Exploring minibinder substitutions against a DUF4180 protein

The target is a bacterial DUF4180 domain-containing protein.

Target sequence: MDRFDEIAGETVLFAAADGSPIAGPTDVADLIGEAFSREARTIVLPVARLDPRFLVLSSRIAGEVIQKFTNYGFRVVILGDVSTAAAGSEPLQAFIRESNRGEGLWFLDDEAGLRARLER

Starting binder sequence: MSLFEELKEAFKEKRLEEFERLARELVKEGVDVDEILDFVEELIEAGIPPFSRAERMEFYSILFRIKREAEQ

Structure prediction before any mutation:
């Protein structure tokens, strides 16, 4: 079940780890509606919820899904261990590094790290 | 100018209150909120004019609120 939490004065939507894999922008419509209903500014996608090809950049799945969220103005957080996918892909390593420097997309290991980042 | 054309101008000029009034009036006249959402998404993706993250959230929040009300 999806969960909301207040962190550093903002509402954060945590998508459930179980559920249909996110494989394209149509798969996130309900999350977007939920986020607006509770005025969340950040949407967290656990790695377990992602289609296996999501982090394969040539699939374009990540780009299309993230673009959908950012068009609405949300920050997206990919939460969990992506080290295996990143180790096999220098483009993904670079994408993670550059994304983490900004404010619109973060790759973070766990909720404690997210909380620390938002509270910083 | 049609009501929808007035809404498009209010959006491009970032007139938030007028946009909300026109959107609600269009929905009362039977326009599907998803048509308005499609237009807004298209314009934001084009980036002309550019919308900040805060501006995007403001306009989308209006439309999703109207959509929830219409589904009740």
């Amino acid at each position: 079940m999806d969960r909301f939490d207040e962190i550093a004065g903002e509402t954060v939507l945590f998508a459930a780890a179980d559920g249909s894999p996110i494989a394209g922008p149509t798969d996130v419509a309900d999350l977007i509606g939920e986020a607006f209903s509770r005025e969340a500014r950040t949407i967290v996608l656990p790695v377990a919820r992602l289609d296996p090809r999501f982090l394969v950049l040539s699939s374009r799945i990540a780009g299309e899904v993230i673009q959908k969220f950012t068009n609405y103005g949300f920050r997206v957080v990919i939460l969990g261990d992506v080290s295996t996918a990143a180790a096999g892909s220098e483009p993904l390593q670079a994408f993670i590094r550059e994304s983490n420097r900004g404010e619109g997309l973060w790759f973070l290991d766990d909720e404690a790290g997210l909380r620390a980042r938002l509270e910083r | 100018m049609s009501l929808f054309e007035e809404l498009k101008e209010a959006f491009k000029e970032k007139r938030l209150e007028e946009f909300e009034r026109l959107a609600r009036e269009l929905v009362k006249e039977g326009v599907d909120v998803d048509e308005i959402l499609d237009f807004v998404e298209e314009l934001i993706e084009a980036g002309i004019p550019p919308f900040s993250r805060a501006e995007r959230m403001e306009f989308y929040s209006i439309l999703f609120r109207i959509k929830r009300e219409a589904e009740q």

All structures and binding effects described here were predicted by computation, and none was measured.

The first candidate, Phe64Asn in the binder's fourth helix, ranked far lower than the starting design, which remained the baseline. Phe64 had rested against the target's Ile32, Phe36 and Tyr72, whereas the variant could not be placed reliably on the target. A small polar amide is probably a poor cover for this hydrophobic patch.

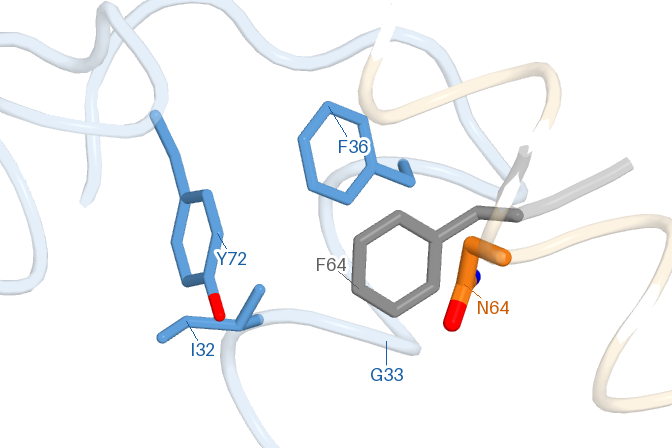
Phe64Asn beside target Ile32, Gly33, Phe36 and Tyr72, with the old side chain in gray, the new one in orange and target residues in blue. Only one of the repeated predictions is pictured each time, with dashes for its possible hydrogen bonds; the discussion ignores those that don't recur across predictions.

Met57Asn, in the same helix, was predicted to be damaging. The binder's methionine had lain across target Phe36, Arg41, Gly73 and Phe74. With asparagine the binding arrangement was uncertain, perhaps because the shorter side chain could not span that surface.

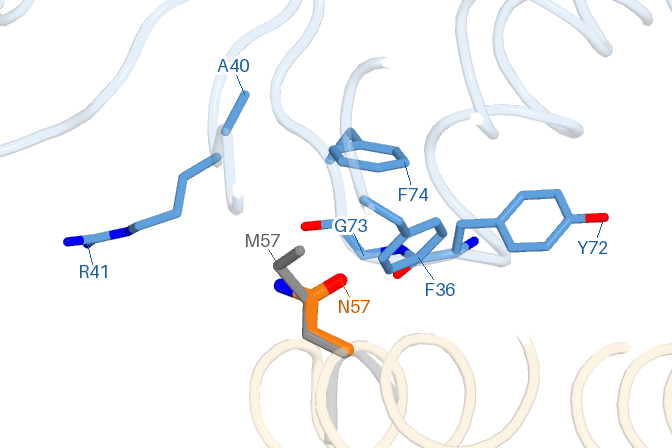
Met57Asn, laid onto the earlier design's pose, near target Phe36, Arg41, Gly73 and Phe74.

Ala54Asp ranked higher and became the baseline. Alanine at this position in the fourth helix had made no consistent contact, while aspartate formed a salt bridge with the target's Arg41. The gain plausibly came from giving an idle position a charge opposite to that of its neighbor across the interface.

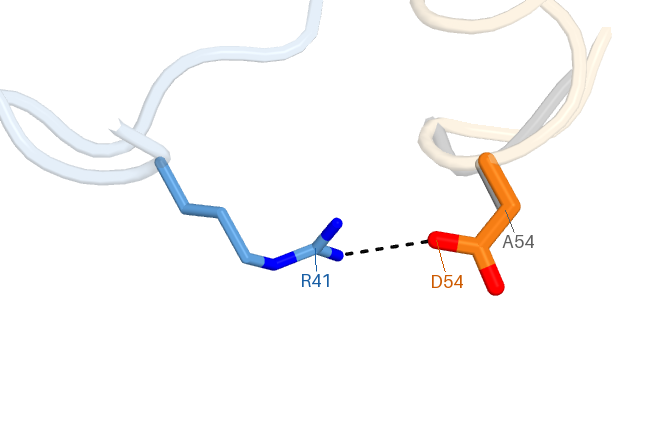
Ala54Asp with target Arg41.

On this new baseline, Phe64Leu was predicted to be severely damaging. The binder's ring had contacted target Ile32, Gly33, Phe36 and Tyr72, and leucine yielded no dependable model of the complex. Since leucine is also hydrophobic, the patch seems to need the size or flat aromatic face of phenylalanine as well.

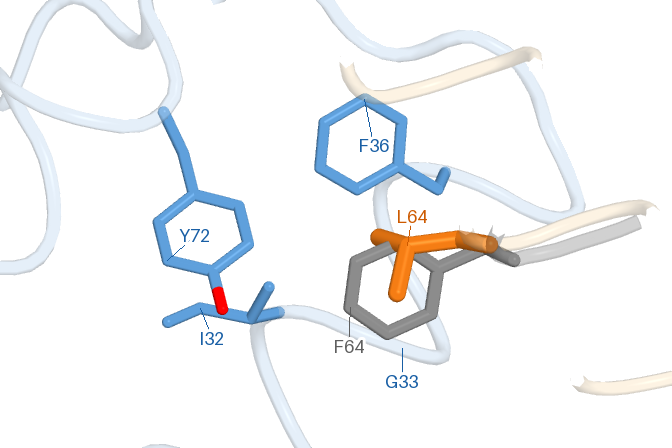
Phe64Leu among target Ile32, Gly33, Phe36 and Tyr72.

The next candidate, Arg53Lys, ranked far lower. Arg53, in the binder's fourth helix, had hydrogen-bonded to the backbone of target Gly73 and Phe74, despite lying near the similarly charged Arg75. The lysine variant had no clear docking position. Lysine keeps the charge, but its single amino group may be unable to replace the broad, planar hydrogen-bond donor of arginine.

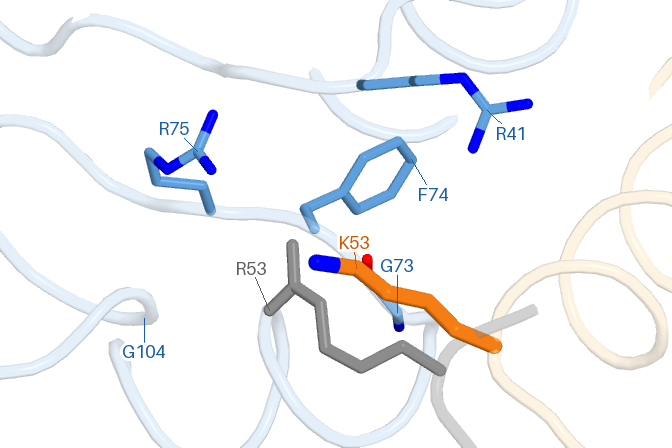
Arg53Lys near target Gly73, Phe74 and Arg75.

Arg56Ile, about a turn further along the helix, also ranked far below the baseline. The binder's arginine had hydrogen-bonded to the backbone of target Thr70 and touched Gly73. Isoleucine, whose side chain cannot hydrogen-bond, leaned on target Tyr72 instead. Binder Arg53 gained a bond to the backbone of target Arg41, but also came close to its positive charge. These new contacts apparently did not make up for losing the link to Thr70.

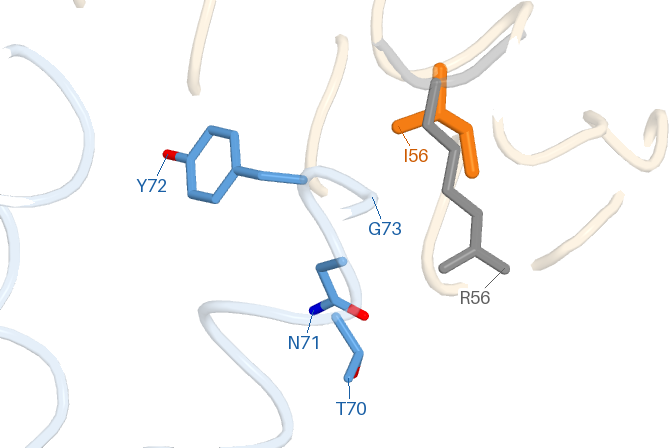
Arg56Ile beside target Thr70, Asn71, Tyr72 and Gly73.

Arg56Thr was predicted to be damaging, though less so. Threonine likewise traded the Thr70 bond for contact with target Tyr72, and binder Arg53 made the same approach to target Arg41. Its hydroxyl probably sits too close to the helix to reach as arginine did. The contacts do not explain why it fared better than isoleucine.

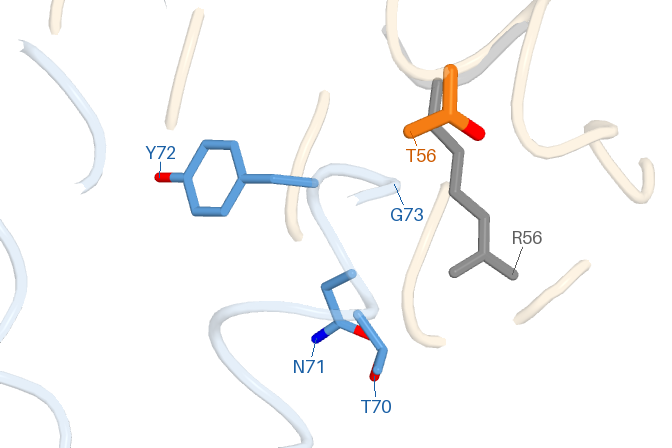
Arg56Thr beside target Thr70, Asn71, Tyr72 and Gly73.

With Arg56Leu, the design ranked far lower, and its position on the target was unresolved. Leucine suits a helix better than the beta-branched isoleucine and threonine, so helix preference alone is unlikely to explain those losses. All three lack arginine's long reach to the target's Thr70 backbone.

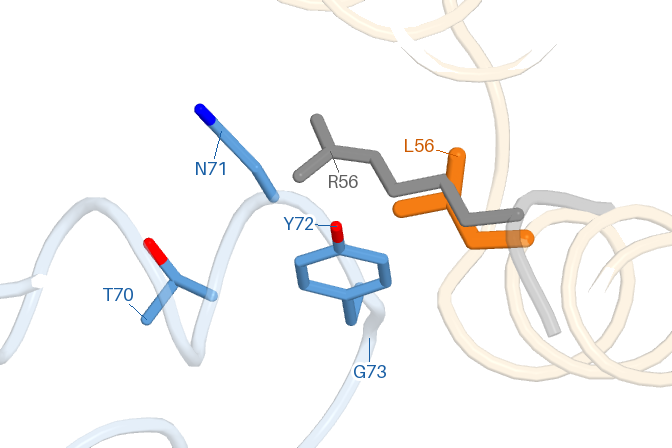
Arg56Leu near target Thr70, Asn71, Tyr72 and Gly73.

Glu41His, in the binder's third helix, was predicted to be tolerated, ranking about level with the baseline, which was kept. Glutamate had formed a salt bridge with target Lys68 and a hydrogen bond with Tyr72, whereas histidine simply lay against Tyr72. Binder Arg56, Met57 and Phe64 also adjusted their contacts. Ring contact may have offset the lost polar interactions, suggesting that a negative charge was not essential here.

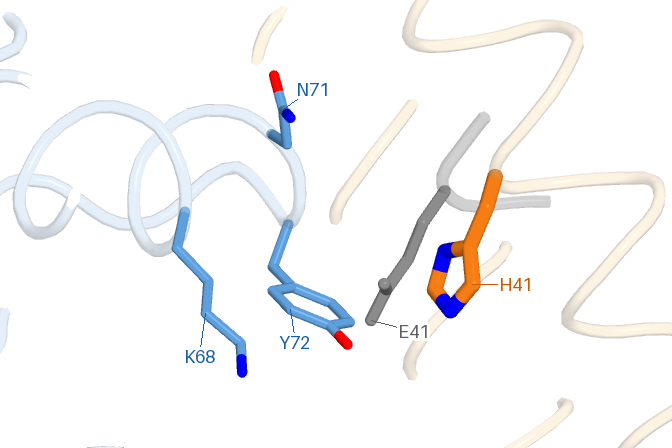
Glu41His with target Lys68, Asn71 and Tyr72.

Arg53Ala ranked lower. Alanine still touched target Gly73 but lost the hydrogen bonds to the Gly73 and Phe74 backbone, and binder Arg56 lost contact with Gly73. Those bonds seemed to be worth more than any relief from repulsion by target Arg75. Why alanine cost less than lysine is unclear from the contacts.

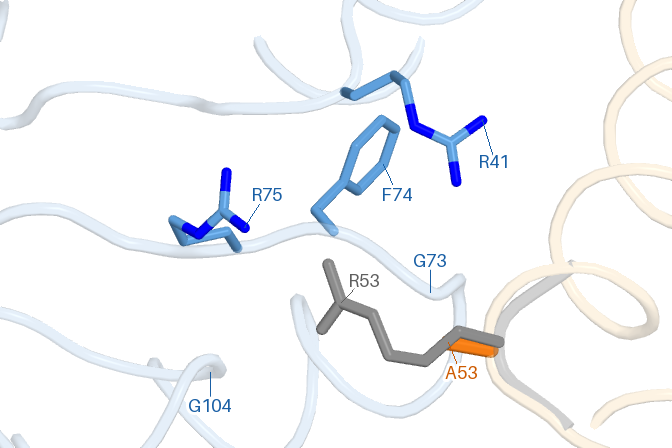
Arg53Ala near target Gly73, Phe74 and Arg75.

Glu45Ile, in the third helix, was predicted to be damaging. In the baseline, the glutamate only grazed target Gln67 and Asn71. Isoleucine kept a faint contact with Asn71, while binder Arg56 again lost touch with target Gly73. Such small changes explain little, although a hydrophobic group may be ill suited to a spot facing polar amides.

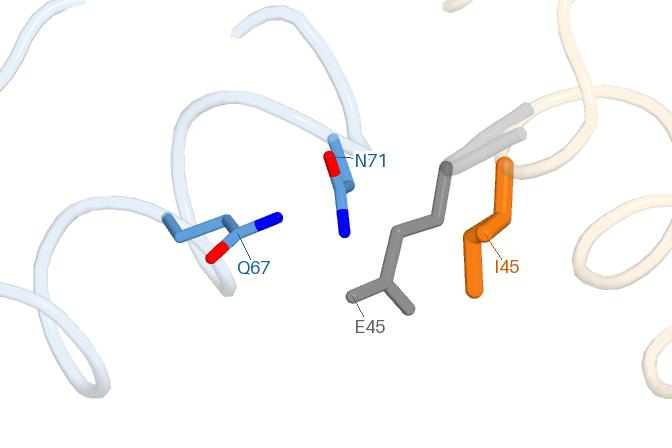
Glu45Ile with target Gln67 and Asn71.

Arg56Met ranked far lower and gave no trustworthy binding geometry. Methionine is long and flexible, but it has neither arginine's charge nor a donor for the backbone of target Thr70. Length alone therefore appeared insufficient at this position.

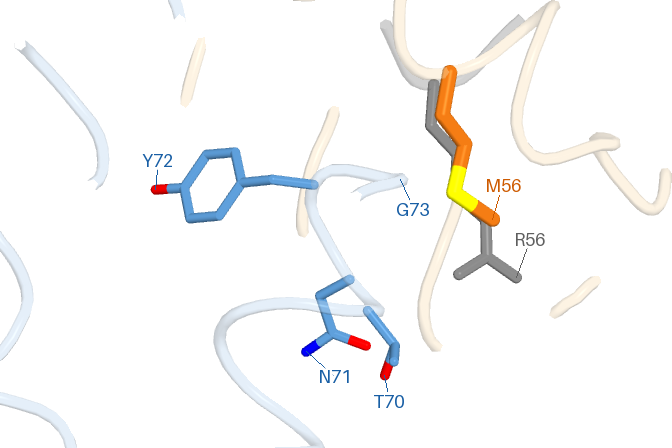
Arg56Met near target Thr70, Asn71, Tyr72 and Gly73.

Met57Arg was predicted to be advantageous and became the baseline, with Asp54 retained. Methionine had been touching target Arg41, Gly73 and Phe74. Arginine kept these contacts, reached Phe36 and added a hydrogen bond to the Gly73 backbone. There were costs: it brought a positive charge close to target Arg41, binder Glu41 and Asp54 lost their salt bridges, and binder Phe64 drew away from target Gly33. A long stem combined with a hydrogen-bonding tip apparently outweighed them, consistent with the poor showing of the short asparagine.

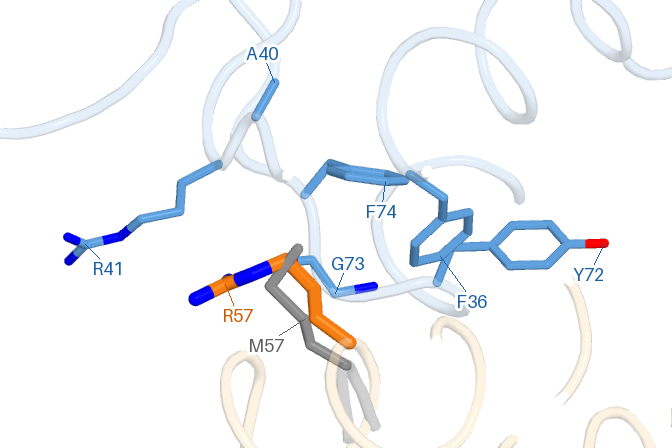
Met57Arg with target Phe36, Arg41, Gly73 and Phe74.

Tried on the Arg57 baseline, Arg56Ile ranked lower. The binder's Arg56 had been bonding to the target's Thr70 backbone and touching Asn71 and Gly73, while isoleucine met Tyr72 and Gly73 without that bond. The penalty was milder than before, possibly because Arg57 now helped hold the helix against the target.

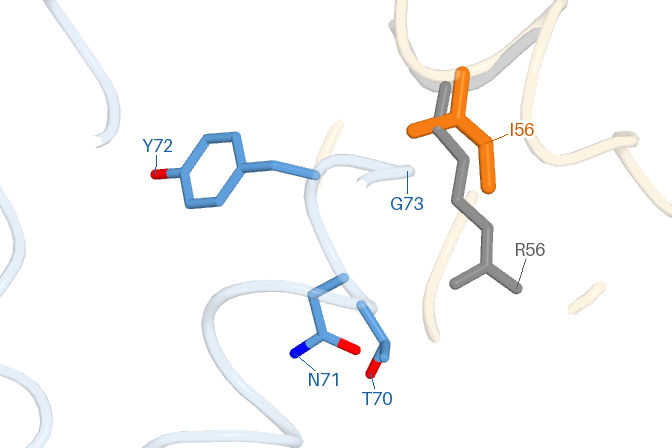
Arg56Ile beside target Thr70, Asn71, Tyr72 and Gly73.

Arg53Ala, repeated in this setting, was predicted to be tolerated, and the baseline stayed as it was. Arg53 no longer made its backbone hydrogen bonds, and merely touched target Gly73 and Glu103, near Arg75. Alanine kept the Gly73 contact. Meanwhile, binder Arg56 and Arg57 gained hydrogen bonds to the backbone of target Asn71 and Tyr72, respectively, and binder Phe64 regained Gly33. Arg57 had probably taken over the anchoring role at Gly73, which shows how a residue's value can depend on its neighbors.

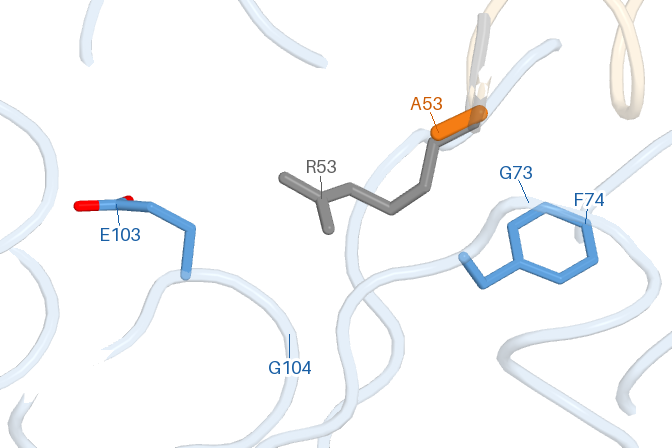
Arg53Ala near target Gly73, Phe74, Glu103 and Gly104.

The candidate carrying Ser61Met, in the fourth helix, ranked lower. Serine had only brushed target Phe36. Methionine pressed against Phe36 and Glu39, and binder Arg65 gained a salt bridge with Glu39, but binder Arg56 lost its contact with target Gly73. The extra bulk may have nudged the helix out of its preferred position; added contacts did not guarantee a better prediction.

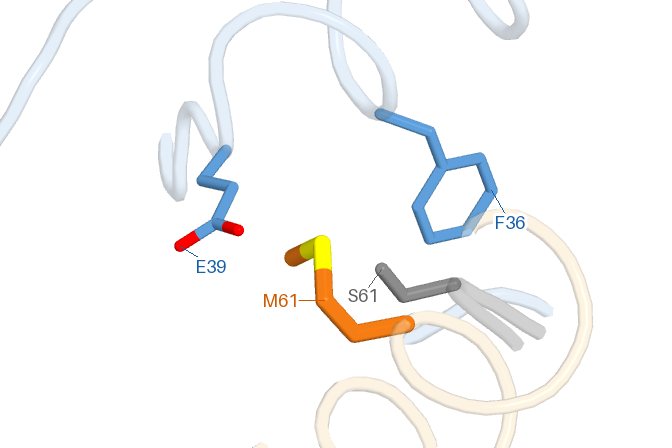
Ser61Met with target Phe36 and Glu39.

Arg56Asn was predicted to be severely damaging, leaving the binder's placement in doubt. Asparagine can donate hydrogen bonds, but it is neutral and probably too short to reproduce arginine's bond to target Thr70 and its contacts with Asn71 and Gly73. Together with the methionine result, this suggested that the position needs both reach and a charged or hydrogen-bonding tip.

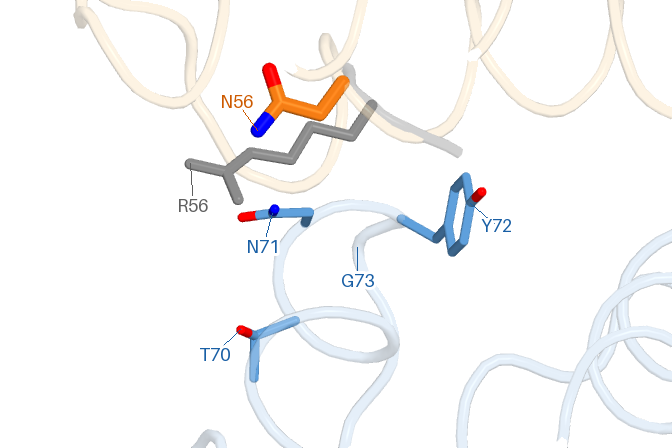
Arg56Asn near target Thr70, Asn71, Tyr72 and Gly73.

Ile44Asn, in the third helix, ranked far lower. Isoleucine had made only marginal contact with target Asn71, whereas asparagine hydrogen-bonded to its backbone, and binder Ser61 settled against target Phe36. These gains do not account for the outcome. Ile44 may support the binder's own hydrophobic packing, or burying a polar amide there may cost more than the new bond returns.

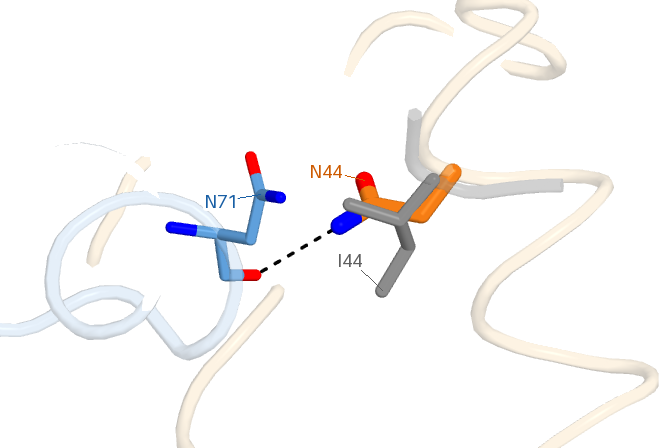
Ile44Asn with target Asn71.

Tyr60Asn, in the fourth helix, ranked far higher and became the baseline. Asparagine touched the same target residues as tyrosine, Phe36 and Tyr72. The visible change was at binder Glu41, which recovered its salt bridge with target Lys68 and now lay against Asn71 and hydrogen-bonded to it. Removing the bulky ring may have let the third helix sit more favorably, though the contacts alone do not establish the cause.

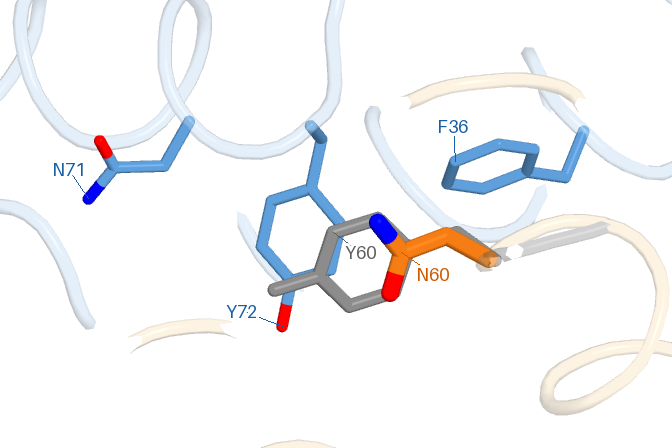
Tyr60Asn with target Phe36, Asn71 and Tyr72.

The best design overall thus carried Ala54Asp, Met57Arg and Tyr60Asn. It ranked far higher than the starting design, and its interface was predicted with confidence.

Final binder sequence: MSLFEELKEAFKEKRLEEFERLARELVKEGVDVDEILDFVEELIEAGIPPFSRDERREFNSILFRIKREAEQ

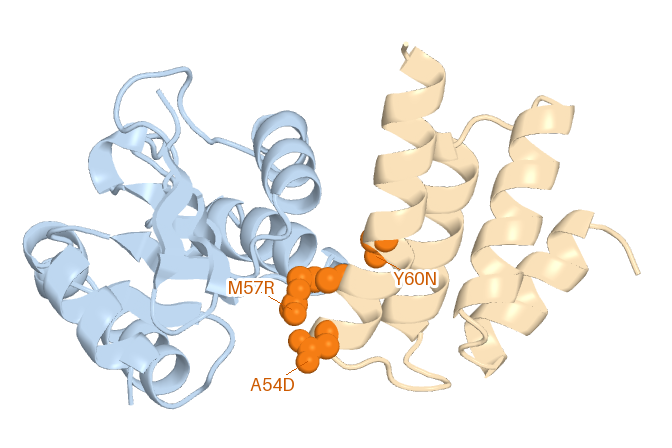
The whole final complex, with the target in pale blue, the binder in pale orange and the side chains that differ from the start as orange spheres.

Against this target, the predictions favor a binder whose fourth helix pairs an aromatic anchor with long hydrogen-bond donors. Binder position 64 is best served by phenylalanine, covering target Ile32, Gly33, Phe36 and Tyr72. Position 56 favors arginine, which reaches the target's Thr70 backbone and outranked every replacement tried. Position 57 also favors arginine, lying across target Phe36, Arg41 and Phe74 and bonding to the Gly73 backbone. With Arg57 present, position 53 can be arginine or alanine. Aspartate at 54 helped when introduced, although its salt bridge to target Arg41 did not persist.

Beside target Phe36, the models prefer compact side chains: asparagine at binder position 60 and serine at 61. In the third helix, they favor keeping Ile44, along with Glu45 facing target Asn71. Binder Glu41 engages target Lys68 and Asn71 in the final model, though histidine was tolerated there in an earlier design. The predictions argue against smaller, nonaromatic residues at 64, short or hydrophobic ones at 56, asparagine at 44 or 57, isoleucine at 45 and extra bulk at 61. They also disfavor even a charge-preserving lysine at 53 while that arginine is bonding to the target's backbone.